# Antibody variants against a Rieske domain-containing protein

The target is a Rieske domain-containing protein from Actinomycetes.

Target sequence: MSDTEEGWCALTDASEVEEDDVVCVNLRGHAYAVFNIGGDYYVTDDCCTHQEASLSEGYVQDDTVECPRHQGVFHIPTGKAMGPPLTRPLRVHQARVDHGKVWVRVSE

Starting antibody Fv, numbered sequentially along each chain: VH: QVQLVQSGAEVKKPGASVKVSCKAFGYTFTHYYIHWVRQAPGQGLEWVGWIKASSGDTNYAQKFQGRVTMTRDTSISTAYMELSRLRSDDTAVYYCARDRNARHRMSIWGQGTMVTVSS VL: DIQMTQSPSSVSASVGDRVTIACRASESIRNYLNWYQQRPGKAPQLLIYAASKLRSGVPSRFSGSGSGTDFTLTINSLQPEDFATYYCQQSYSSTGTFGGGTKLEIK

The predicted pose of the binder on its target:
Amino acid sequence: MSDTEEGWCALTDASEVEEDDVVCVNLRGHAYAVFNIGGDYYVTDDCCTHQEASLSEGYVQDDTVECPRHQGVFHIPTGKAMGPPLTRPLRVHQARVDHGKVWVRVSE
Amino acid sequence: QVQLVQSGAEVKKPGASVKVSCKAFGYTFTHYYIHWVRQAPGQGLEWVGWIKASSGDTNYAQKFQGRVTMTRDTSISTAYMELSRLRSDDTAVYYCARDRNARHRMSIWGQGTMVTVSS
Amino acid sequence: DIQMTQSPSSVSASVGDRVTIACRASESIRNYLNWYQQRPGKAPQLLIYAASKLRSGVPSRFSGSGSGTDFTLTINSLQPEDFATYYCQQSYSSTGTFGGGTKLEIK
Repeated sequence: MSDTEEGWCALTDASEVEEDDVVCVNLRGHAYAVFNIGGDYYVTDDCCTHQEASLSEGYVQDDTVECPRHQGVFHIPTGKAMGPPLTRPLRVHQARVDHGKVWVRVSE
Repeated sequence: QVQLVQSGAEVKKPGASVKVSCKAFGYTFTHYYIHWVRQAPGQGLEWVGWIKASSGDTNYAQKFQGRVTMTRDTSISTAYMELSRLRSDDTAVYYCARDRNARHRMSIWGQGTMVTVSS
Repeated sequence: DIQMTQSPSSVSASVGDRVTIACRASESIRNYLNWYQQRPGKAPQLLIYAASKLRSGVPSRFSGSGSGTDFTLTINSLQPEDFATYYCQQSYSSTGTFGGGTKLEIK
């Protein structure tokens, strides 16, 4: 499968992301956070909706991530802001694992 | 395979310095932190500090502040720990360990480097 | 600094026994508690993270429980390869503090 078929791009090998953890991957000038939650993979923007924070530097617990700067919590599968100080949801991208890689669908 | 491979055993005299290396294989070195943890013979584990591989930022246990320097060379995926003004009670096995950030878990460990300080 | 206290310091048990090891933090660390196994002459290995989550590949006879200040590692049906020293470690602060260790000996 080509990385441009129907807007899918390869981000990283699935083995690069430890279970219940996250890595940052830059693709075409955009930083993505790639999560492995119990063997299921999710891709969000890496930039917290609260300024100046990288979610890949945050703390993954169960299916949530805590922002490292202000301790706001997002639900990883949905992007839902789980309370103050967060007011806006995190963008969650369409993602899948195929042939040992994590792919993201890049929207136009 | 993901692994950390450390430099060989060292024997030093009091007052000398030692520099231990920790080379990373099988993963993107700059995505992680490297912790250093030591264990004196027959004793428990003691945290020495960490280095963030991407930036070189460090944090040292207060006990080692002023005697330890942690560095890395991203071109060869290698972290270093240098301990100066060695004393006999610095005799220990020194481990490096990988962590996604400074506060999570040490999921991959090096094999350890024995440093012996004797007069 | 957060102090981590393990008990007991050593335990003797037989193959097939259930063994429980306690770890107490001097202040709440929520569930930021890891357990490591260290076999003689080897580096430590991560067993459990986030108080109760088993690392992939760790046998289901290991379990962790607790939150706040009091934590327990349990080994059901002890096997010969479980003969090791076990350490808890808090990861709530940036300076990660280890407990004193519990040596598990097979009698």

All structures and outcomes here are computed predictions, not experimental measurements.

## Around target Glu16, Glu19 and Asp20

The first variant changes heavy arginine 105 to phenylalanine in CDR-H3, and predicted engagement is reduced relative to the starting baseline. Heavy Arg105 hydrogen-bonds to the backbone of target Glu19 and Asp20. A phenyl ring cannot donate such bonds, which may explain the loss, although its position is uncertain.

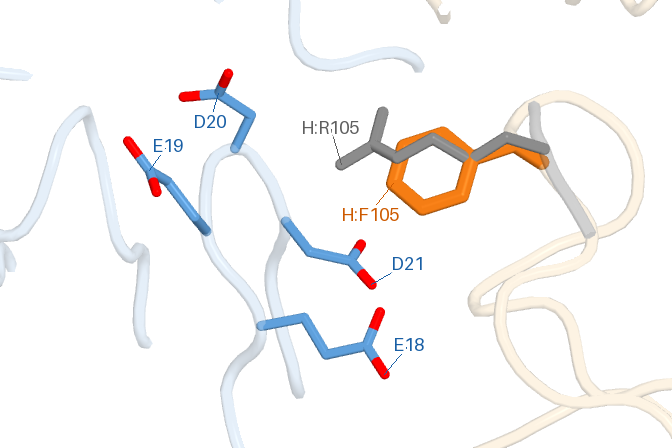
Heavy arginine 105 (gray) to phenylalanine (orange), with target Glu18 through Asp21 in blue. Dashes in these pictures mark polar contacts in a single prediction; some don't hold up in repeat predictions, and the text doesn't count them.

Given light serine 56 to threonine in CDR-L2, the variant is expected to roughly equal the baseline. The serine only grazes target Glu19, and the threonine cannot be placed reliably. Serine stays.

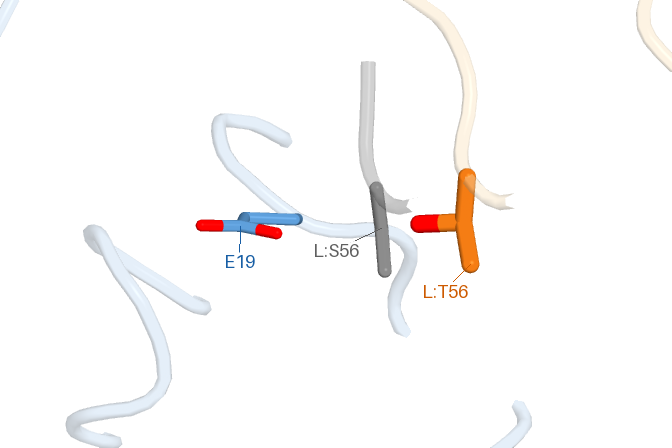
Light serine 56 to threonine, beside target Glu19.

With heavy tyrosine 32 to lysine in CDR-H1, predicted binding is preserved. Either residue hydrogen-bonds to the backbone of target Glu16. Meanwhile, heavy Arg100 gains a salt bridge to target Asp21 but gives up contacts with Val22 and Ser56, so the changes may cancel. The baseline keeps tyrosine.

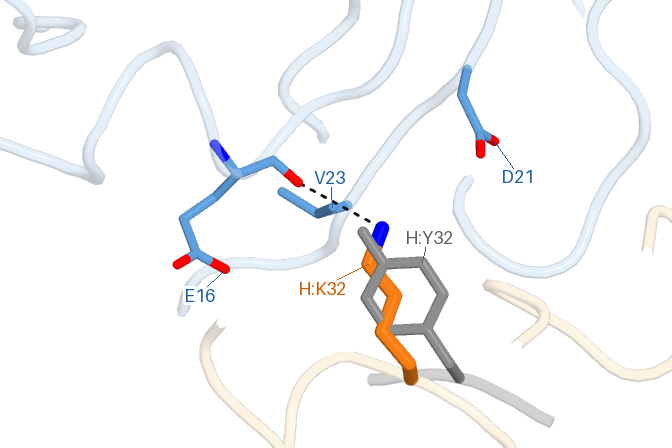
Heavy tyrosine 32 to lysine, with target Glu16, Asp21 and Val23.

The heavy arginine 105 to tyrosine variant is predicted to perform worse than the baseline. As with phenylalanine, the ring's placement is unclear. A hydroxyl apparently cannot stand in for the flexible, cationic arginine, which reaches the target backbone in a very acidic stretch.

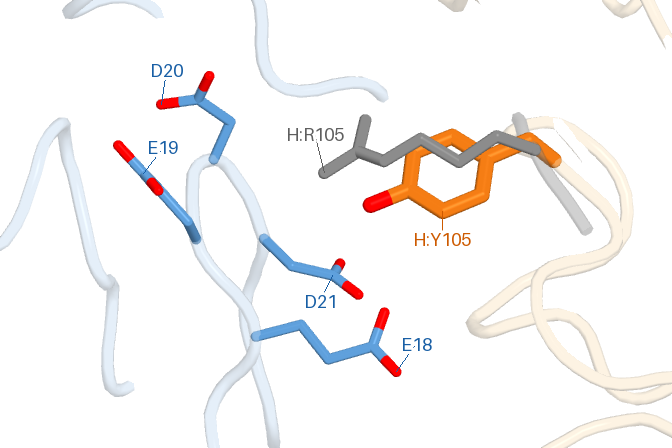
Heavy arginine 105 to tyrosine, with target Glu18 through Asp21.

The light serine 56 to tyrosine variant is modelled to bind worse. Since threonine is tolerated, bulk near target Glu19 could be the trouble, but the tyrosine has no dependable position and the contacts offer no explanation.

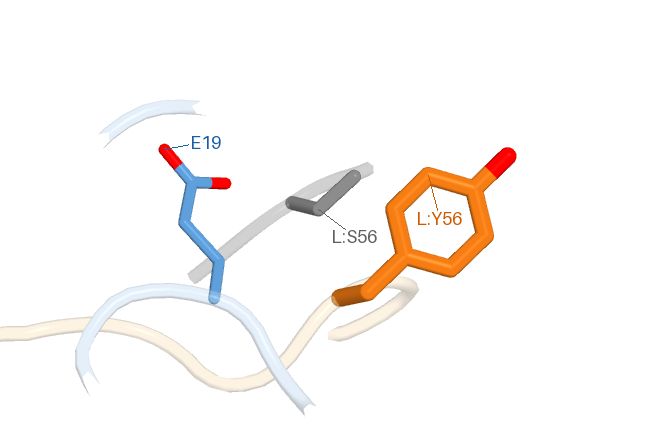
Light serine 56 to tyrosine, beside target Glu19.

## The target strand from Asp21 to Val25

For heavy arginine 100 to serine in CDR-H3, the prediction is far better binding, and this becomes the baseline. Arginine lies across target Asp21, Val22, Val23 and Ser56, with hydrogen bonds to Val22 and Ser56. Serine keeps the bond to the Val22 backbone and adds one to Asp21. Elsewhere, heavy His31 gains a hydrogen bond to target Glu16, while heavy Tyr32 and Tyr33 settle against target Val23 and Glu57, respectively. Heavy Arg103 loses its packing against target Tyr59. Removing a long side chain probably lets the neighboring loop seat better, even at the cost of a positive charge facing an acidic surface.

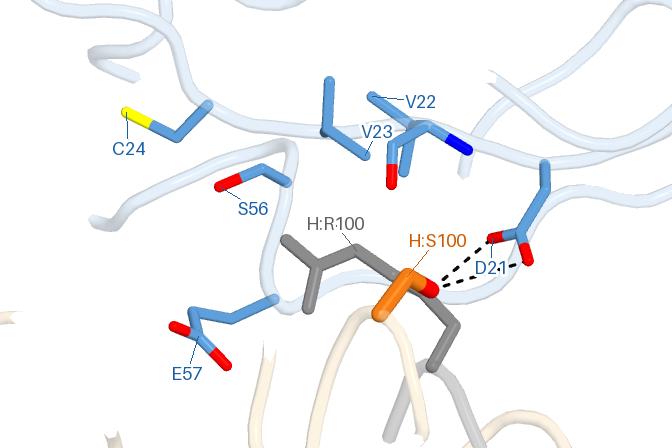
Heavy arginine 100 to serine, with target Asp21, Val22, Val23 and Ser56.

Changing heavy serine 100 to asparagine reduces predicted engagement. The amide rests against target Asp21 without making serine's hydrogen bonds. The backbone of heavy Asn101 gains a bond to that aspartate, but heavy His104 loses its own, and heavy Asn101 gives up contacts with target Ser56 and Glu57. Even modest extra volume seems to disturb this loop.

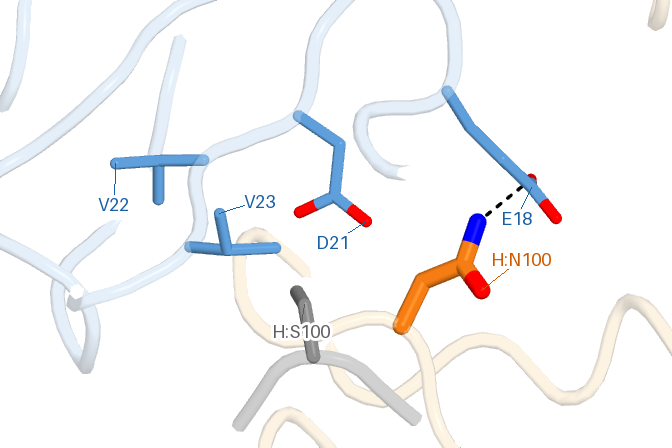
Heavy serine 100 to asparagine, with target Glu18, Asp21, Val22 and Val23.

Given heavy histidine 31 to tyrosine in CDR-H1, the variant is expected to surpass the baseline, and it is carried forward. Histidine hydrogen-bonds to target Glu16 and touches Val23 and Val25. Tyrosine keeps the valine contacts, spreads onto target Thr12 and Glu16, and hydrogen-bonds to Thr12 instead. A larger ring with a polar tip plausibly suits this hydrophobic patch and its polar rim. Nearby bonds shift too: heavy Ser100 releases target Asp21, and heavy Asn101 trades target Ser56 and Glu57 for Asp21 and Val22.

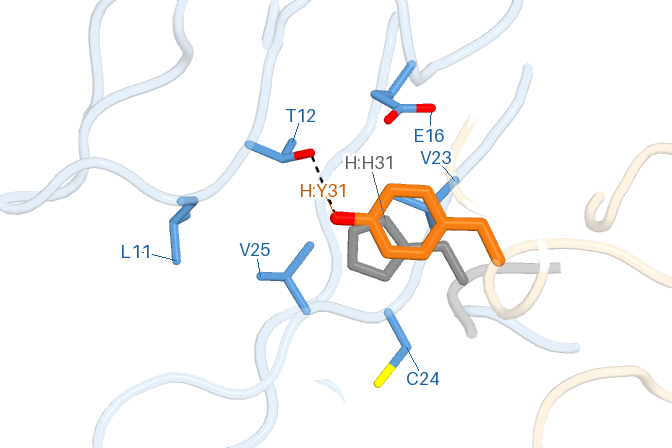
Heavy histidine 31 to tyrosine, with target Thr12, Glu16, Val23 and Val25.

With heavy serine 100 to tyrosine, predicted binding is severely impaired. In this baseline serine only brushes target Glu18 and Asp21, whereas tyrosine packs against both and hydrogen-bonds to Glu18. However, that glutamate loses a salt bridge with heavy Arg105 and a backbone hydrogen bond with heavy Tyr32. The ring appears to make its contacts at its neighbors' expense, consistent with a need for something small here.

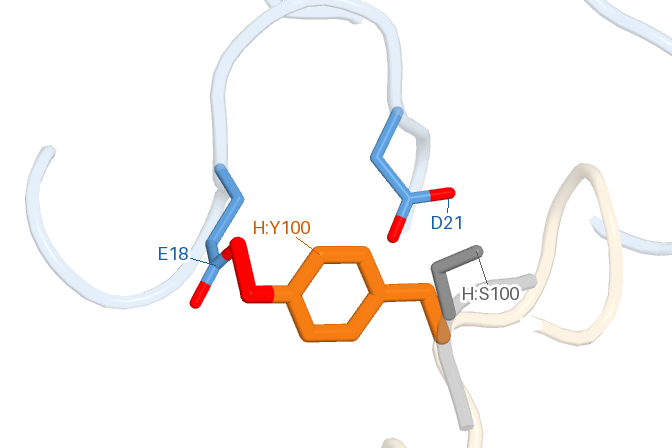
Heavy serine 100 to tyrosine, with target Glu18 and Asp21.

## Around target Tyr59 and Gln61

The heavy arginine 103 to lysine variant, in CDR-H3, is predicted to perform on par with the baseline. A hydrogen bond to the backbone of target Val60 gives way to one with Gln61, apparently an even trade between long, positive side chains. Arginine is retained.

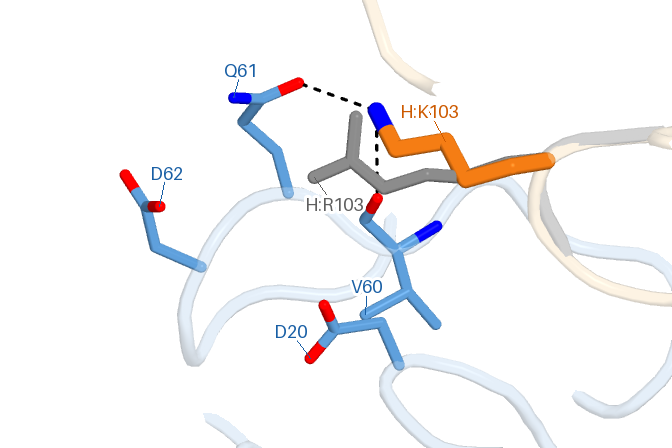
Heavy arginine 103 to lysine, with target Asp20, Val60, Gln61 and Asp62.

The light tyrosine 32 to isoleucine variant, in CDR-L1, is modelled to bind better and becomes the baseline. Both side chains lean on target Tyr59, so the direct contact does not explain the gain. In CDR-H3, heavy Ser100 recovers its bond to target Asp21, and heavy Asn101 returns from target Asp21 and Val22 to Ser56 and Glu57. The smaller hydrophobic residue may give that loop room to adjust.

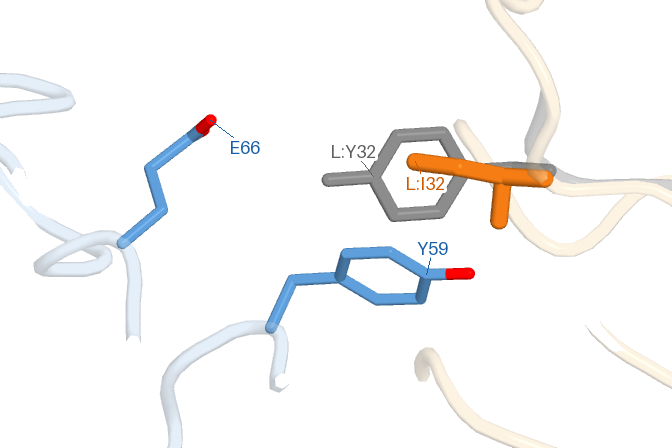
Light tyrosine 32 to isoleucine, with target Tyr59 and Glu66.

For heavy arginine 103 to tyrosine, the prediction is no real difference, so arginine stays. Here arginine only skims target Tyr59, while tyrosine lies against target Asp20, Val60 and Gln61 and hydrogen-bonds to the Asp62 backbone. Heavy Asn101 switches partners again, and heavy Ser100 loses its bond to target Asp21, which may offset the added packing.

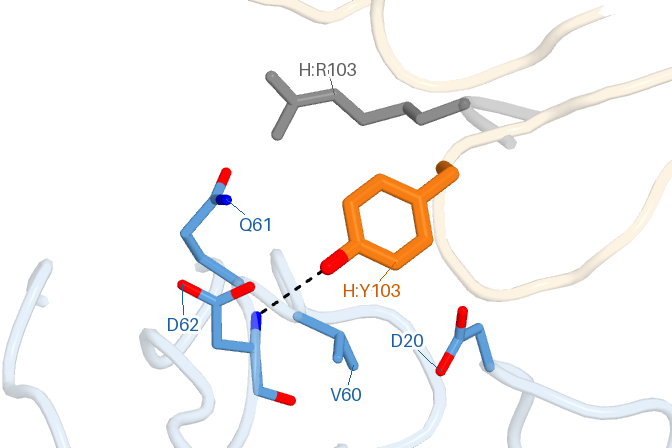
Heavy arginine 103 to tyrosine, with the old binder laid onto the new pose beside target Asp20, Val60, Gln61 and Asp62.

## The heavy loops at target Val23 and Val60

Changing heavy tyrosine 31 to glycine sharply reduces predicted engagement. Glycine makes no lasting target contact, leaving nothing in place of the bond to target Thr12 or the packing over Val23 and Val25. The effect seems to spread to CDR-H3, where heavy His104 lets go of target Val60 and heavy Arg105 loses its salt bridge to target Asp21.

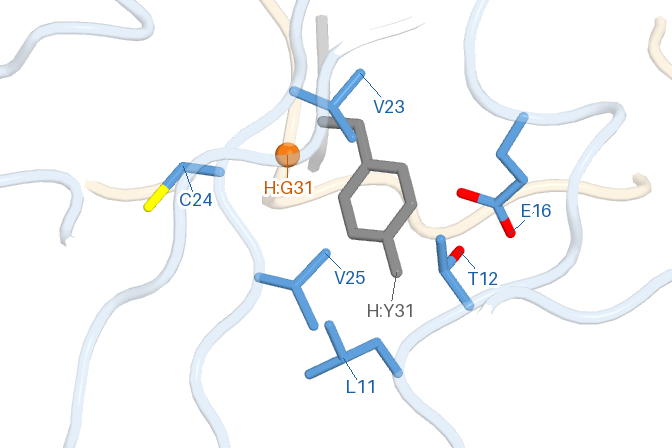
Heavy tyrosine 31 to glycine, with target Thr12, Glu16, Val23 and Val25.

Given heavy tyrosine 31 to phenylalanine, the variant is expected to fall short of the baseline. The ring still meets target Glu16 and Val23 but no longer engages Thr12 or Val25. Because this substitution removes only the hydroxyl, it suggests that the bond to Thr12 helps hold the ring across the whole patch.

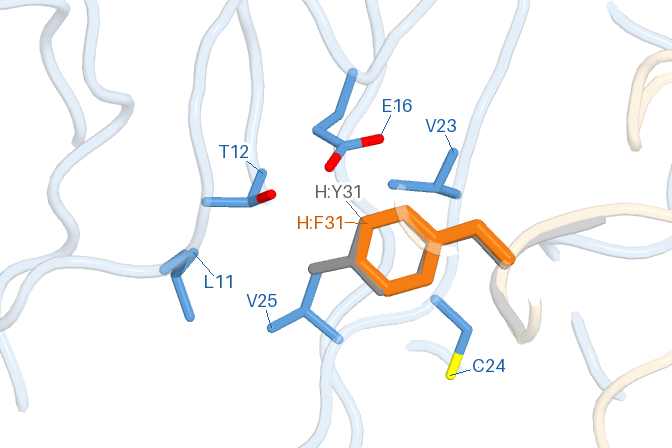
Heavy tyrosine 31 to phenylalanine, with target Thr12, Glu16, Val23 and Val25.

With heavy histidine 104 to tryptophan in CDR-H3, predicted binding is impaired. Histidine nestles among target Asp21, Tyr59 and Val60, hydrogen-bonding to Asp21 and the Val60 backbone. Tryptophan holds no stable contact, presumably because the indole is too large, and heavy Arg105 also loses its grip on target Asp21. New contacts elsewhere, including a salt bridge from light Lys53 to target Asp20, do not appear to compensate.

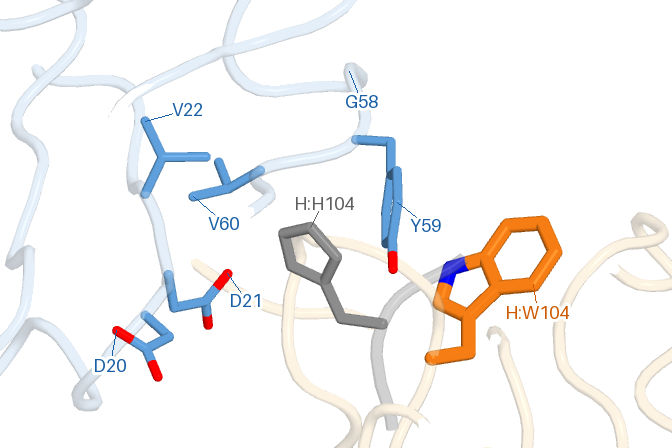
Heavy histidine 104 to tryptophan, with target Asp21, Tyr59 and Val60.

## The whole interface

The best design combines heavy arginine 100 to serine, heavy histidine 31 to tyrosine and light tyrosine 32 to isoleucine. It is predicted to bind far better than the start, and its interface is modelled with confidence.

Final sequence: VH: QVQLVQSGAEVKKPGASVKVSCKAFGYTFTYYYIHWVRQAPGQGLEWVGWIKASSGDTNYAQKFQGRVTMTRDTSISTAYMELSRLRSDDTAVYYCARDSNARHRMSIWGQGTMVTVSS VL: DIQMTQSPSSVSASVGDRVTIACRASESIRNILNWYQQRPGKAPQLLIYAASKLRSGVPSRFSGSGSGTDFTLTINSLQPEDFATYYCQQSYSSTGTFGGGTKLEIK

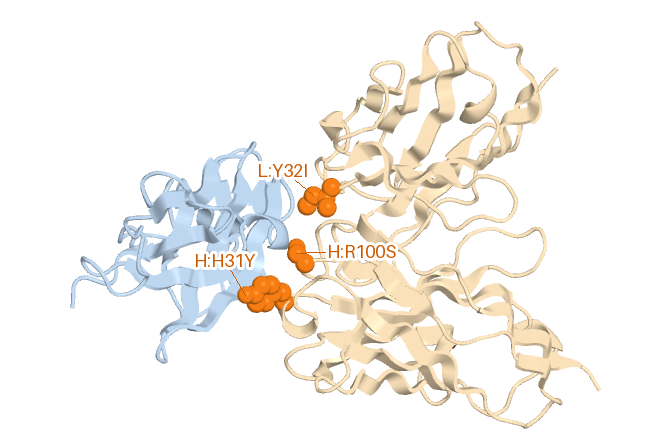
The final complex, with the target pale blue, the binder pale orange and the side chains that differ from the start as orange spheres.

The predictions favor a hydroxyl-bearing aromatic ring at heavy 31, covering target Val23 and Val25 while bonding to Thr12. Around target Asp21, they favor a small serine at heavy 100, a compact polar histidine at heavy 104 and arginine at heavy 105. Against target Tyr59, isoleucine is preferred to tyrosine at light 32. Heavy 103 is more permissive, accepting arginine, lysine or tyrosine.

Modelled salt bridges complete the interface: heavy Lys52 and Arg98 pair with target Glu57 and Glu18, and light Arg30 and Lys53 with target Glu66 and Asp62, though no variant tests these positions.

The predictions disfavor side chains larger than serine at heavy 100, trimming the tyrosine at heavy 31, tryptophan at heavy 104, aromatic rings at heavy 105 and tyrosine at light 56. On this acidic surface, extra charge or packing appears useful only where it leaves the neighboring residues room to make their own contacts.